Client: The target is a DUF3892 domain-containing protein from Flavobacterium, with this sequence: MTTHYYITGVWKDNQGRITDVMLHTVNNNGTFQTRGKKNNKKDVIKLIKNGKVIKTLVWDYPGWNLGAVVTYETINNEEYLRSVKDASTKNNLDNSLQMECFLD

The starting binder is an antibody Fv: VH: QVQLVQSGAEVKKPGASVKVSCKASGYTFTRFIYHWVRQAPGQGLEWMGYILPQINDTKYAQNFQDRVTMTRDTSISTAYMELSRLRSDDTAVYYCAREDLFVIPPRGMDYWGQGTTVTVSS VL: DIVMSQSPSSLSASVGDRVTITCKSSQSLYDNLFGVNKLAWYQQKPGKSPKLLIYWASTRESGVPDRFSGSGSGTDFTLTISSLQPEDFATYYCQQSNGPLTFGQGTKLEIK

Modelled complex:
């Protein structure tokens, strides 16, 4: 399965809800835009709804390692980003969003 | 304007400690990793370690592990390196340098402070 | 730790010459996830801080003249200056970031 985007960080509001992510585009030839861009949550969810595969990167000095697949969940008519643990991840994931947090 | 401004020169005696500061301006401090690299007179570059200020993550080179501490104060966009139990062979110029956290994979240290001369003599 | 070996340790050349500096690593610097070699080249002029020239073995940093180029992969890397200029008098360092960061010992370039 081809990855279309990587997420390296998140912005949160005062209530701890993710508002934006640092998103890196992967080109068709498997290379990607090295500099990430801030993208709001709703646009990211739209990409997922359009079949795009998005994964997190986890900081593990001296670089970034592959993290979890990003999806969304709807609770009480509000949409939330969340990550999905698979057998290859280090973290035990649950139904909550587990994205690395970097504040602006 | 991107700036990394380091604290001034220090003269220390063996056994003392030194704490060097590195103040960032002109960009978002927490978006970067800060490396400390030293250079003894007439010698090459020696990596000491890094700090990632956003999450206070540090890693130190093996030969400094028991003597170096790297800290930061995000409210004033400043990184610090403290080296304890100084010896005469710690005489060097100490540099801070930034590396962009959100350029993947990492590119290297794209901006360096001016350096801080630390002289250790008895 | 990954050991970085540069050669030569010093050289003299004239303006306009083509200069080649080599760097060998004790382990492969290739990163399979991102498809790059984790090697950078720095220039340091006397009394000044180092300046990033090349990253990912072959990509020039912004503002670096075209006469500087990097090549190689795995364990063997080369920095080339195609037509030496007076301002290129400096010491050059390679640096790996595939493990705890290490630098080559440096190559001092003197201009005749």
């Amino acid at each position: 399965m081809t990855t279309h985007y990587y997420i390296t960080g998140v912005w949160k509001d005062n209530q701890g809800r993710i508002t934006d992510v640092m998103l890196h585009t992967v080109n068709n030839n498997g290379t990607f835009q090295t500099r990430g861009k801030k993208n709001n949550k709703k646009d990211v969810i739209k990409l997922i709804k359009n079949g795009k595969v998005i994964k997190t990167l986890v900081w593990d000095y001296p670089g970034w390692n592959l993290g979890a697949v990003v999806t969304y969940e709807t609770i009480n008519n509000e949409e939330y980003l969340r990550s999905v643990k698979d057998a290859s991840t280090k973290n035990n994931l649950d139904n909550s969003l587990q994205m690395e947090c970097f504040l602006d | 304007q991107v700036q990394l401004v380091q604290s001034g020169a220090e003269v220390k005696k063996p056994g003392a400690s030194v704490k060097v500061s590195c103040k960032a301006s002109g960009y978002t401090f927490t978006r970067f990793i800060y490396h400390w690299v030293r250079q003894a007179p007439g010698q090459g570059l020696e990596w000491m370690g890094y700090i990632l200020p956003q999450i206070n993550d540090t890693k130190y080179a093996q030969n400094f592990q028991d003597r170096v501490t790297m800290t930061r104060d995000t409210s004033i966009s400043t990184a610090y390196m403290e080296l304890s139990r100084l010896r005469s062979d710690d005489t060097a110029v100490y540099y801070c340098a930034r590396e962009d956290l959100f350029v993947i994979p990492p590119r290297g240290m794209d901006y360096w402070g001016q350096g801080t001369t630390v002289t250790v003599s008895s | 730790d990954i050991v970085m070996s540069q050669s030569p340790s010093s050289l003299s050349a004239s303006v306009g010459d083509r200069v080649t500096i080599t760097c060998k690593s004790s382990q492969s610097l290739y990163d399979n996830l991102f498809g790059v070699n984790k090697l950078a080249w720095y220039q340091q002029k006397p009394g000044k801080s180092p300046k990033l020239l090349i990253y990912w073995a072959s990509t020039r940093e912004s503002g670096v003249p075209d006469r500087f180029s990097g090549s190689g992969s795995g364990t063997d890397f080369t920095l080339t200056i195609s037509s030496l200029q007076p301002e290129d008098f400096a010491t050059y360092y390679c640096q790996q970031s595939n493990g705890p960061l290490t630098f080559g010992q440096g190559t001092k370039l003197e201009i005749k």

Consultant: All the structures and binding effects here come from computed models of the complex, not from measurements.

Client: With the heavy chain (HC) and light chain (LC) each numbered sequentially, what does HC D100I in CDR-H3 do?

Consultant: It is predicted to be tolerated, and the start remains the running best. HC Asp100 forms a salt bridge with target Arg35, whereas isoleucine only grazes that residue. Losing the charge pair has no evident cost, perhaps because its attraction is offset by the price of stripping water from both partners.

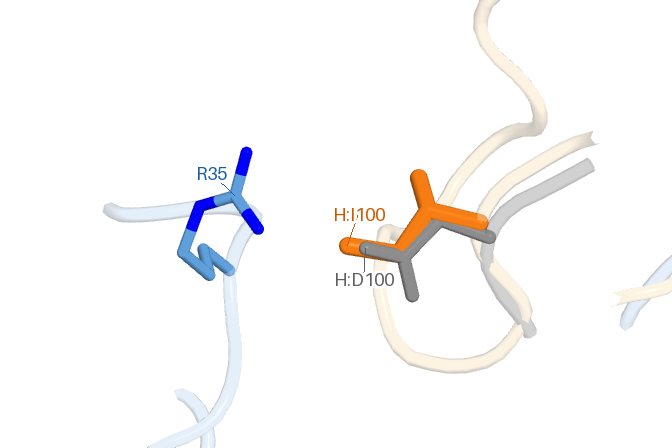
HC D100I is shown near target Arg35, with the old side chain gray, the new one orange and the target blue. Throughout, dashed lines are the polar contacts of just the one model drawn; the discussion ignores those that don't recur across predictions.

Client: What about combining HC Q54K, HC I104R and LC G99S?

Consultant: That mutant is predicted to bind worse and is set aside. In the start, HC Gln54 rests on target Phe102, LC Gly99 skims target Pro62, and HC Ile104 nestles among target Thr8, His24, Phe32, Leu57 and Trp64. The mutant cannot be placed reliably, so its contacts are unknown. A charged arginine in that largely hydrophobic pocket is a plausible cause, but the three mutations are not separated.

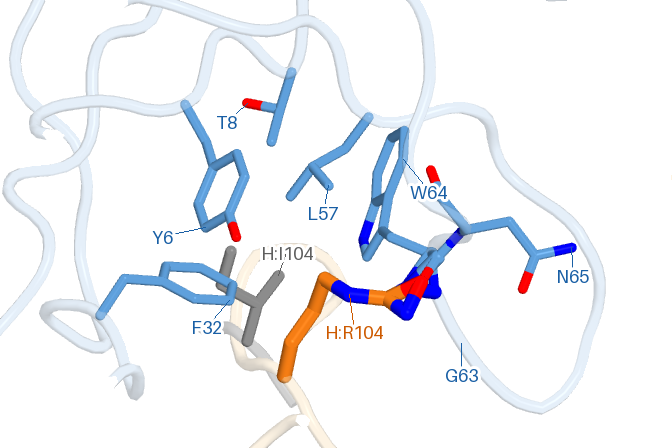
HC I104R is shown with target residues including Thr8, Phe32, Leu57 and Trp64.

Client: How does HC F102Y fare together with LC S97T and LC N98I?

Consultant: It scores level with the running best, so none of these is kept. HC Tyr102 retains the phenylalanine's packing against target Met22 and Phe102 and its backbone hydrogen bond with target Gly36, but loses target Thr8. Both CDR-L3 positions only brush target Pro62, before and after, which may explain their tolerance.

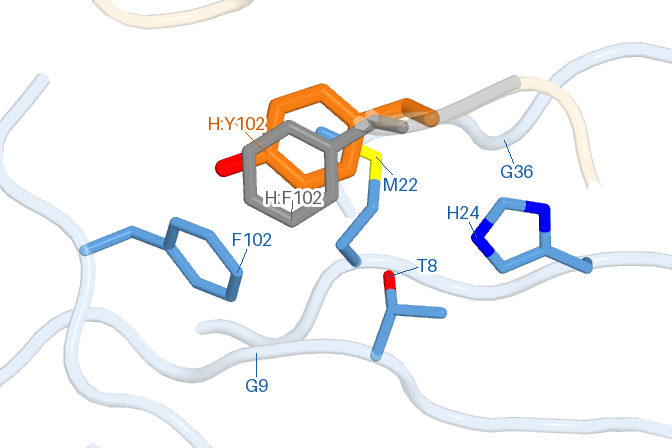
HC F102Y is shown with target residues including Thr8, Met22, Gly36 and Phe102.

Client: And HC F102P alone?

Consultant: Predicted affinity is about the same, and phenylalanine stays. Proline still meets target Phe102 but gives up target Thr8, Met22 and the hydrogen bond with Gly36. HC Leu101 also loses its backbone hydrogen bond to target Trp64, while HC Pro106 gains packing against target Gly63. The contacts do not readily explain why these losses cost so little.

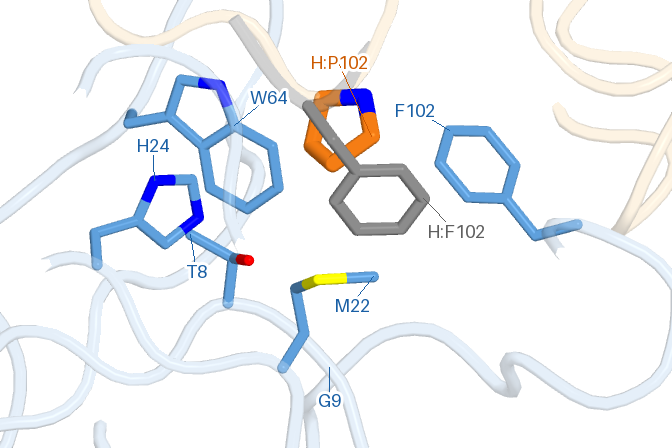
HC F102P is shown with target residues including Thr8, Met22, Trp64 and Phe102.

Client: What happens with HC I104L, further along CDR-H3?

Consultant: This mutant scores above the start and becomes the running best. Leucine touches the same target residues as isoleucine, namely Thr8, His24, Phe32, Leu57 and Trp64, although the backbone hydrogen bond with target Thr34 is absent from this model. No added contact accounts for the gain. Leucine branches one carbon further from the backbone, which may suit the pocket's shape better.

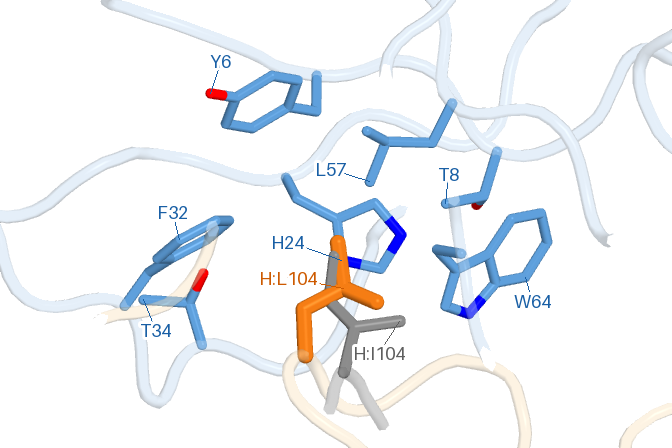
HC I104L is shown with target residues including His24, Phe32, Thr34, Leu57 and Trp64.

Client: On that background, what about HC F102L, HC L104F and HC R107Q together?

Consultant: Predicted affinity is lower, so the running best stands. Here HC Phe102 contacts target Thr8, Met22, Trp64, Leu97 and Met99 and bonds to the Gly36 backbone, while its replacement meets only target Phe102. HC Phe104 stays in the pocket but loses target Leu57, and HC position 107 has no stable contact either way. Target Arg35 also loses its salt bridge with HC Asp100 and its packing with HC Val103. A bulky ring in the pocket may displace the loop, though no single mutation can be blamed.

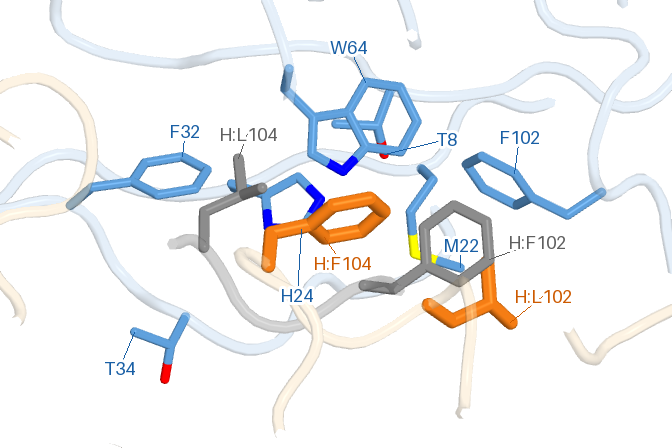
HC L104F and HC F102L are shown with target residues including Thr8, Met22, Phe32 and Trp64.

Client: What does HC R107F do by itself?

Consultant: It is predicted to be tolerated, without displacing the running best. Neither arginine nor phenylalanine at this CDR-H3 position holds a lasting contact with the target, so the ring apparently finds nothing useful to lie against.

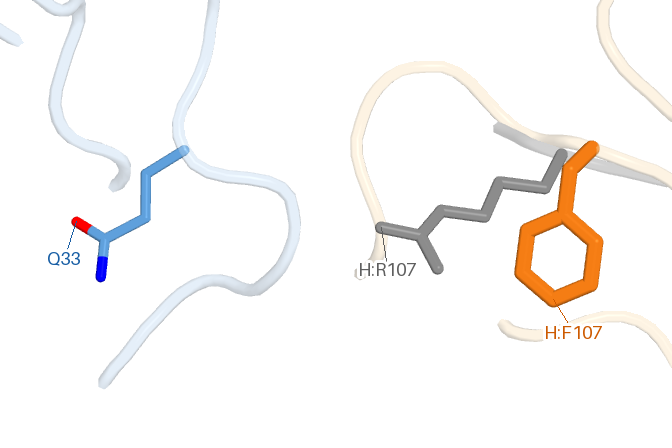
HC R107F is shown with target Gln33.

Client: And HC R107L?

Consultant: That scores on a par with the running best and is not kept. Leucine engages the target no more steadily than arginine does, and the result suggests that the positive charge is dispensable here.

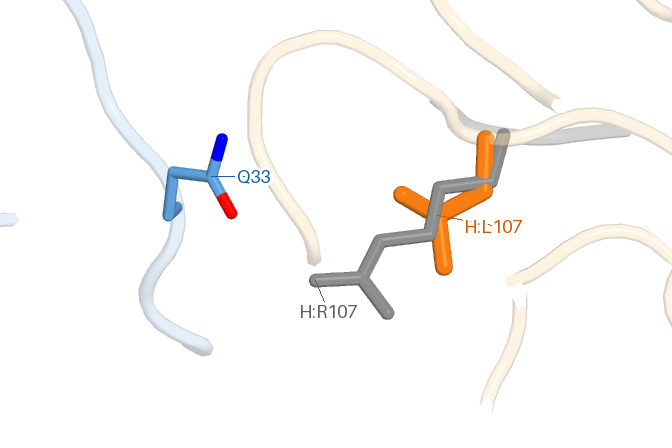
HC R107L is shown with target Gln33.

Client: How does LC G99W in CDR-L3 come out?

Consultant: It is predicted to be damaging, so glycine stays. Glycine lightly touches target Tyr61 and Pro62, and tryptophan packs against both. HC Arg31 also gains a salt bridge with target Asp104, but HC Tyr50 loses its hydrogen bond to target Trp59. The large ring may shift how the antibody sits, so that added contacts come with a poorer overall fit.

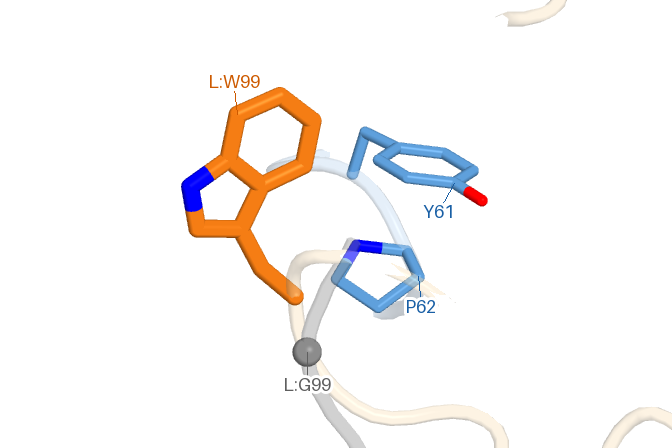
LC G99W is shown with target Tyr61 and Pro62.

Client: What about HC R107Q on its own?

Consultant: Predicted affinity is essentially unchanged, and arginine stays. Neither residue has a stable partner on the target. This suggests that the earlier triple mutant containing HC R107Q suffers from its mutations at HC positions 102 and 104, or from the combination.

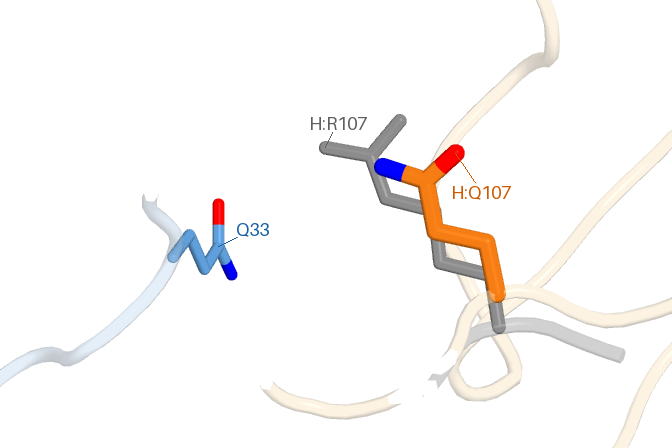
HC R107Q is shown with target Gln33.

Client: What is the effect of HC V103I in CDR-H3?

Consultant: The mutant is predicted to bind about as well as the running best and is not carried forward. Valine and isoleucine both lie against target Arg35, whose long side chain offers some nonpolar surface. The extra carbon reaches no new partner.

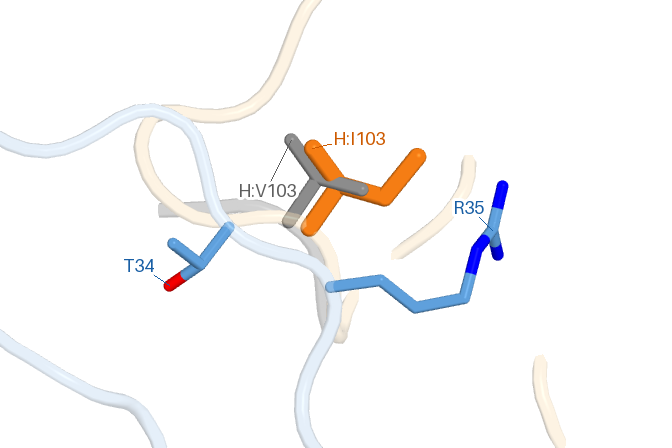
HC V103I is shown with target Thr34 and Arg35.

Client: And HC H35L in CDR-H1?

Consultant: It scores about the same, leaving the running best as it is. Histidine has no persistent target contact, while leucine reaches target Tyr61. That ring already has several binder partners in the starting model, so another may add little.

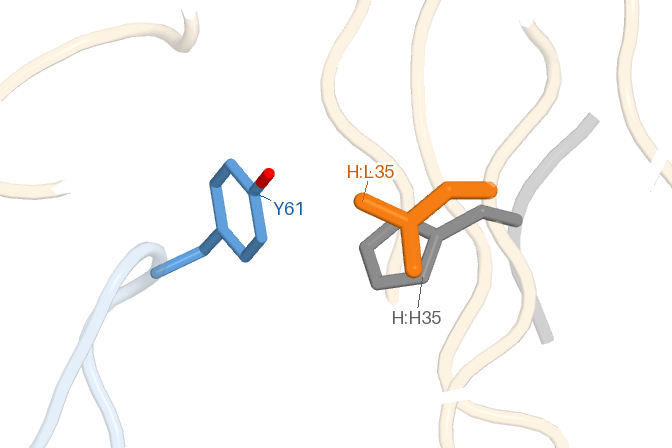
HC H35L is shown with target Tyr61.

Client: How about LC L33D in CDR-L1?

Consultant: This one scores below the running best and is dropped. Leucine skirts a largely hydrophobic patch of target Tyr6, Phe32, Leu57, Trp64, Asn65 and Leu66. Aspartate settles against target Leu66, and HC Phe102 gains a backbone hydrogen bond to target His24, but LC Phe34 loses its packing with target Trp64. A carboxylate probably suits this oily surface poorly and may disturb its aromatic neighbour.

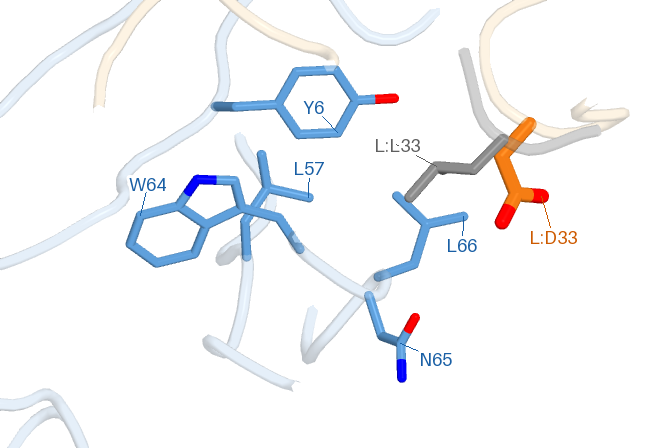
LC L33D is shown with target Tyr6, Leu57, Trp64, Asn65 and Leu66.

Client: What does HC Q54L in CDR-H2 do?

Consultant: It is predicted to be advantageous and joins HC I104L in the running best. Glutamine makes a hydrogen bond to the backbone of target Gln98, while leucine instead packs against target Leu97, Met99 and Phe102. Covering those nonpolar side chains is plausibly worth more than a hydrogen bond that water could also supply.

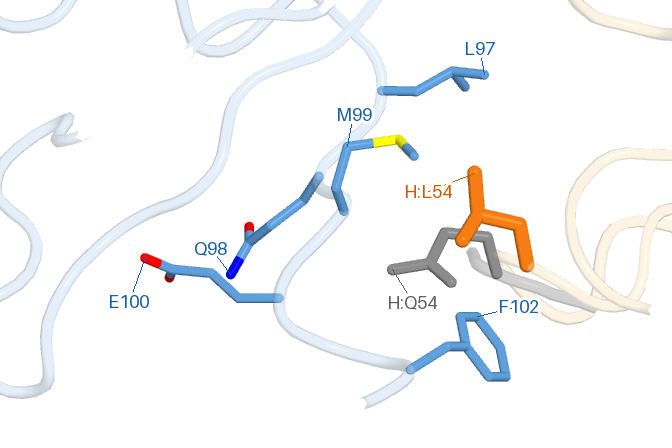
HC Q54L is shown with target residues including Leu97, Gln98, Met99 and Phe102.

Client: From there, how does HC L101V in CDR-H3 fare?

Consultant: It is predicted to bind worse, so leucine is retained. HC Leu101 spans target Trp59, Trp64 and Leu97. Valine packs only against Trp59, though it makes a backbone hydrogen bond to Trp64, and HC Leu104 picks up target Leu57. The shorter side chain seems unable to bridge the two tryptophans.

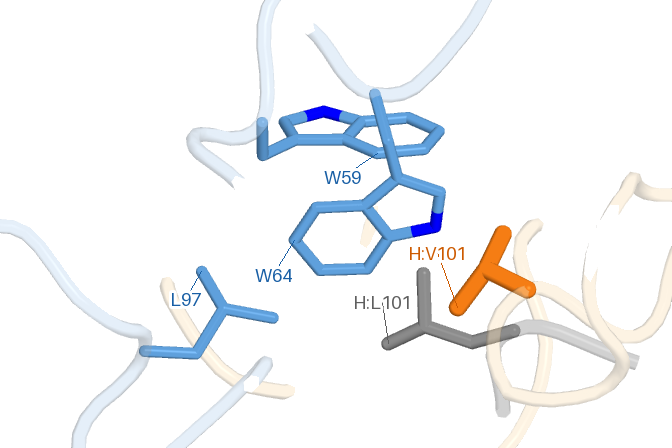
HC L101V is shown with target Trp59, Trp64 and Leu97.

Client: And HC L52H in CDR-H2?

Consultant: Predicted affinity is lower, and the running best holds. Both residues lie against target Trp59, so the visible differences are next door. HC Leu54 loses target Leu97 and Met99, and HC Ile55 trades target Leu97 for Glu100. The more polar histidine may nudge the loop off that hydrophobic patch.

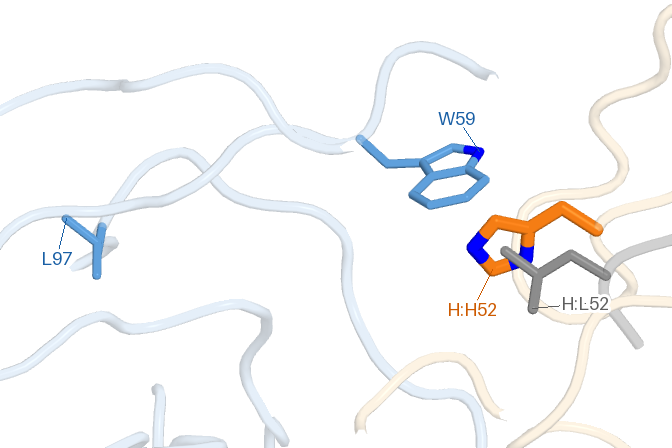
HC L52H is shown with target Trp59 and Leu97.

Client: What about HC D100E, HC R107I and LC V36I together?

Consultant: Predicted affinity is higher, and all three enter the running best. HC Glu100 keeps the aspartate's salt bridge with target Arg35. HC Arg107 grazes target Thr34, whereas isoleucine has no stable contact, and LC position 36 in CDR-L1 has none before or after. HC Leu104 gains packing against target Leu57. The longer glutamate might let CDR-H3 settle more comfortably, but the gain belongs to the three mutations as a group.

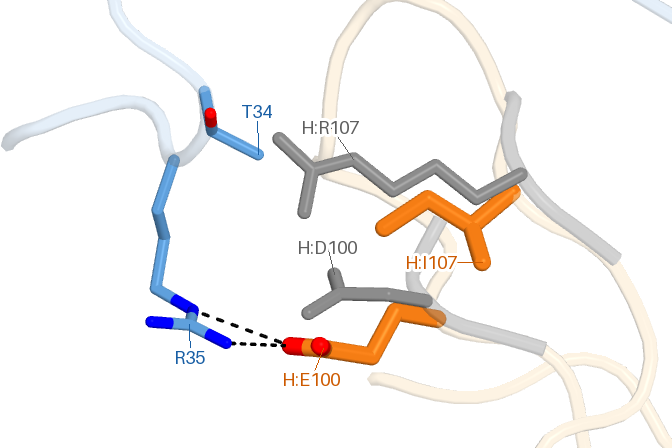
HC D100E and HC R107I are shown with target Thr34 and Arg35.

Client: Which design is best overall?

Consultant: The one carrying HC Q54L, D100E, I104L and R107I with LC V36I. It is predicted to bind far better than the start, and its interface is modelled with confidence. Its sequence is: VH: QVQLVQSGAEVKKPGASVKVSCKASGYTFTRFIYHWVRQAPGQGLEWMGYILPLINDTKYAQNFQDRVTMTRDTSISTAYMELSRLRSDDTAVYYCAREELFVLPPIGMDYWGQGTTVTVSS VL: DIVMSQSPSSLSASVGDRVTITCKSSQSLYDNLFGINKLAWYQQKPGKSPKLLIYWASTRESGVPDRFSGSGSGTDFTLTISSLQPEDFATYYCQQSNGPLTFGQGTKLEIK

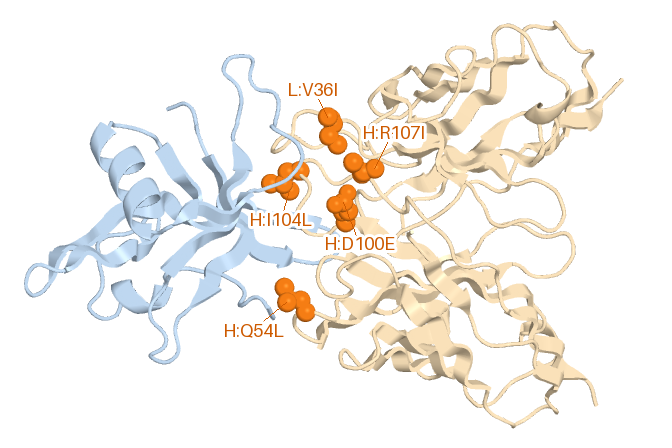
The whole final complex is shown with the target pale blue, the binder pale orange and the side chains that differ from the start as orange spheres.

Client: So what does this target want from a binder?

Consultant: The predictions favor well-fitted hydrophobic side chains around its aromatic residues, with CDR-H3 at the centre. Leucine is preferred at HC position 104, against target His24, Phe32, Leu57 and Trp64, and at HC position 101, across target Trp59 and Trp64. LC Leu33 and Phe34 extend that nonpolar cover. HC Ile33, Tyr50 and Leu52 surround target Trp59, while HC Trp47, Tyr50 and Lys59 and LC Pro100 meet target Tyr61. Leucine is also favored over glutamine at HC position 54, although its packing does not persist in the final model.

Polar contacts include hydrogen bonds from HC Tyr50 and Asp57 to target Trp59, and backbone pairing of CDR-H3 with target Thr34 and Gly36. HC Glu100 pairs with target Arg35, though the starting design tolerates losing the acid there. HC positions 102 and 107 accept quite different side chains.

The predictions argue against an acid at LC position 33, histidine at HC position 52, the shorter valine at HC position 101 and tryptophan at LC position 99. Arginine and phenylalanine at HC position 104 also look best avoided, though that evidence comes only from combined mutations.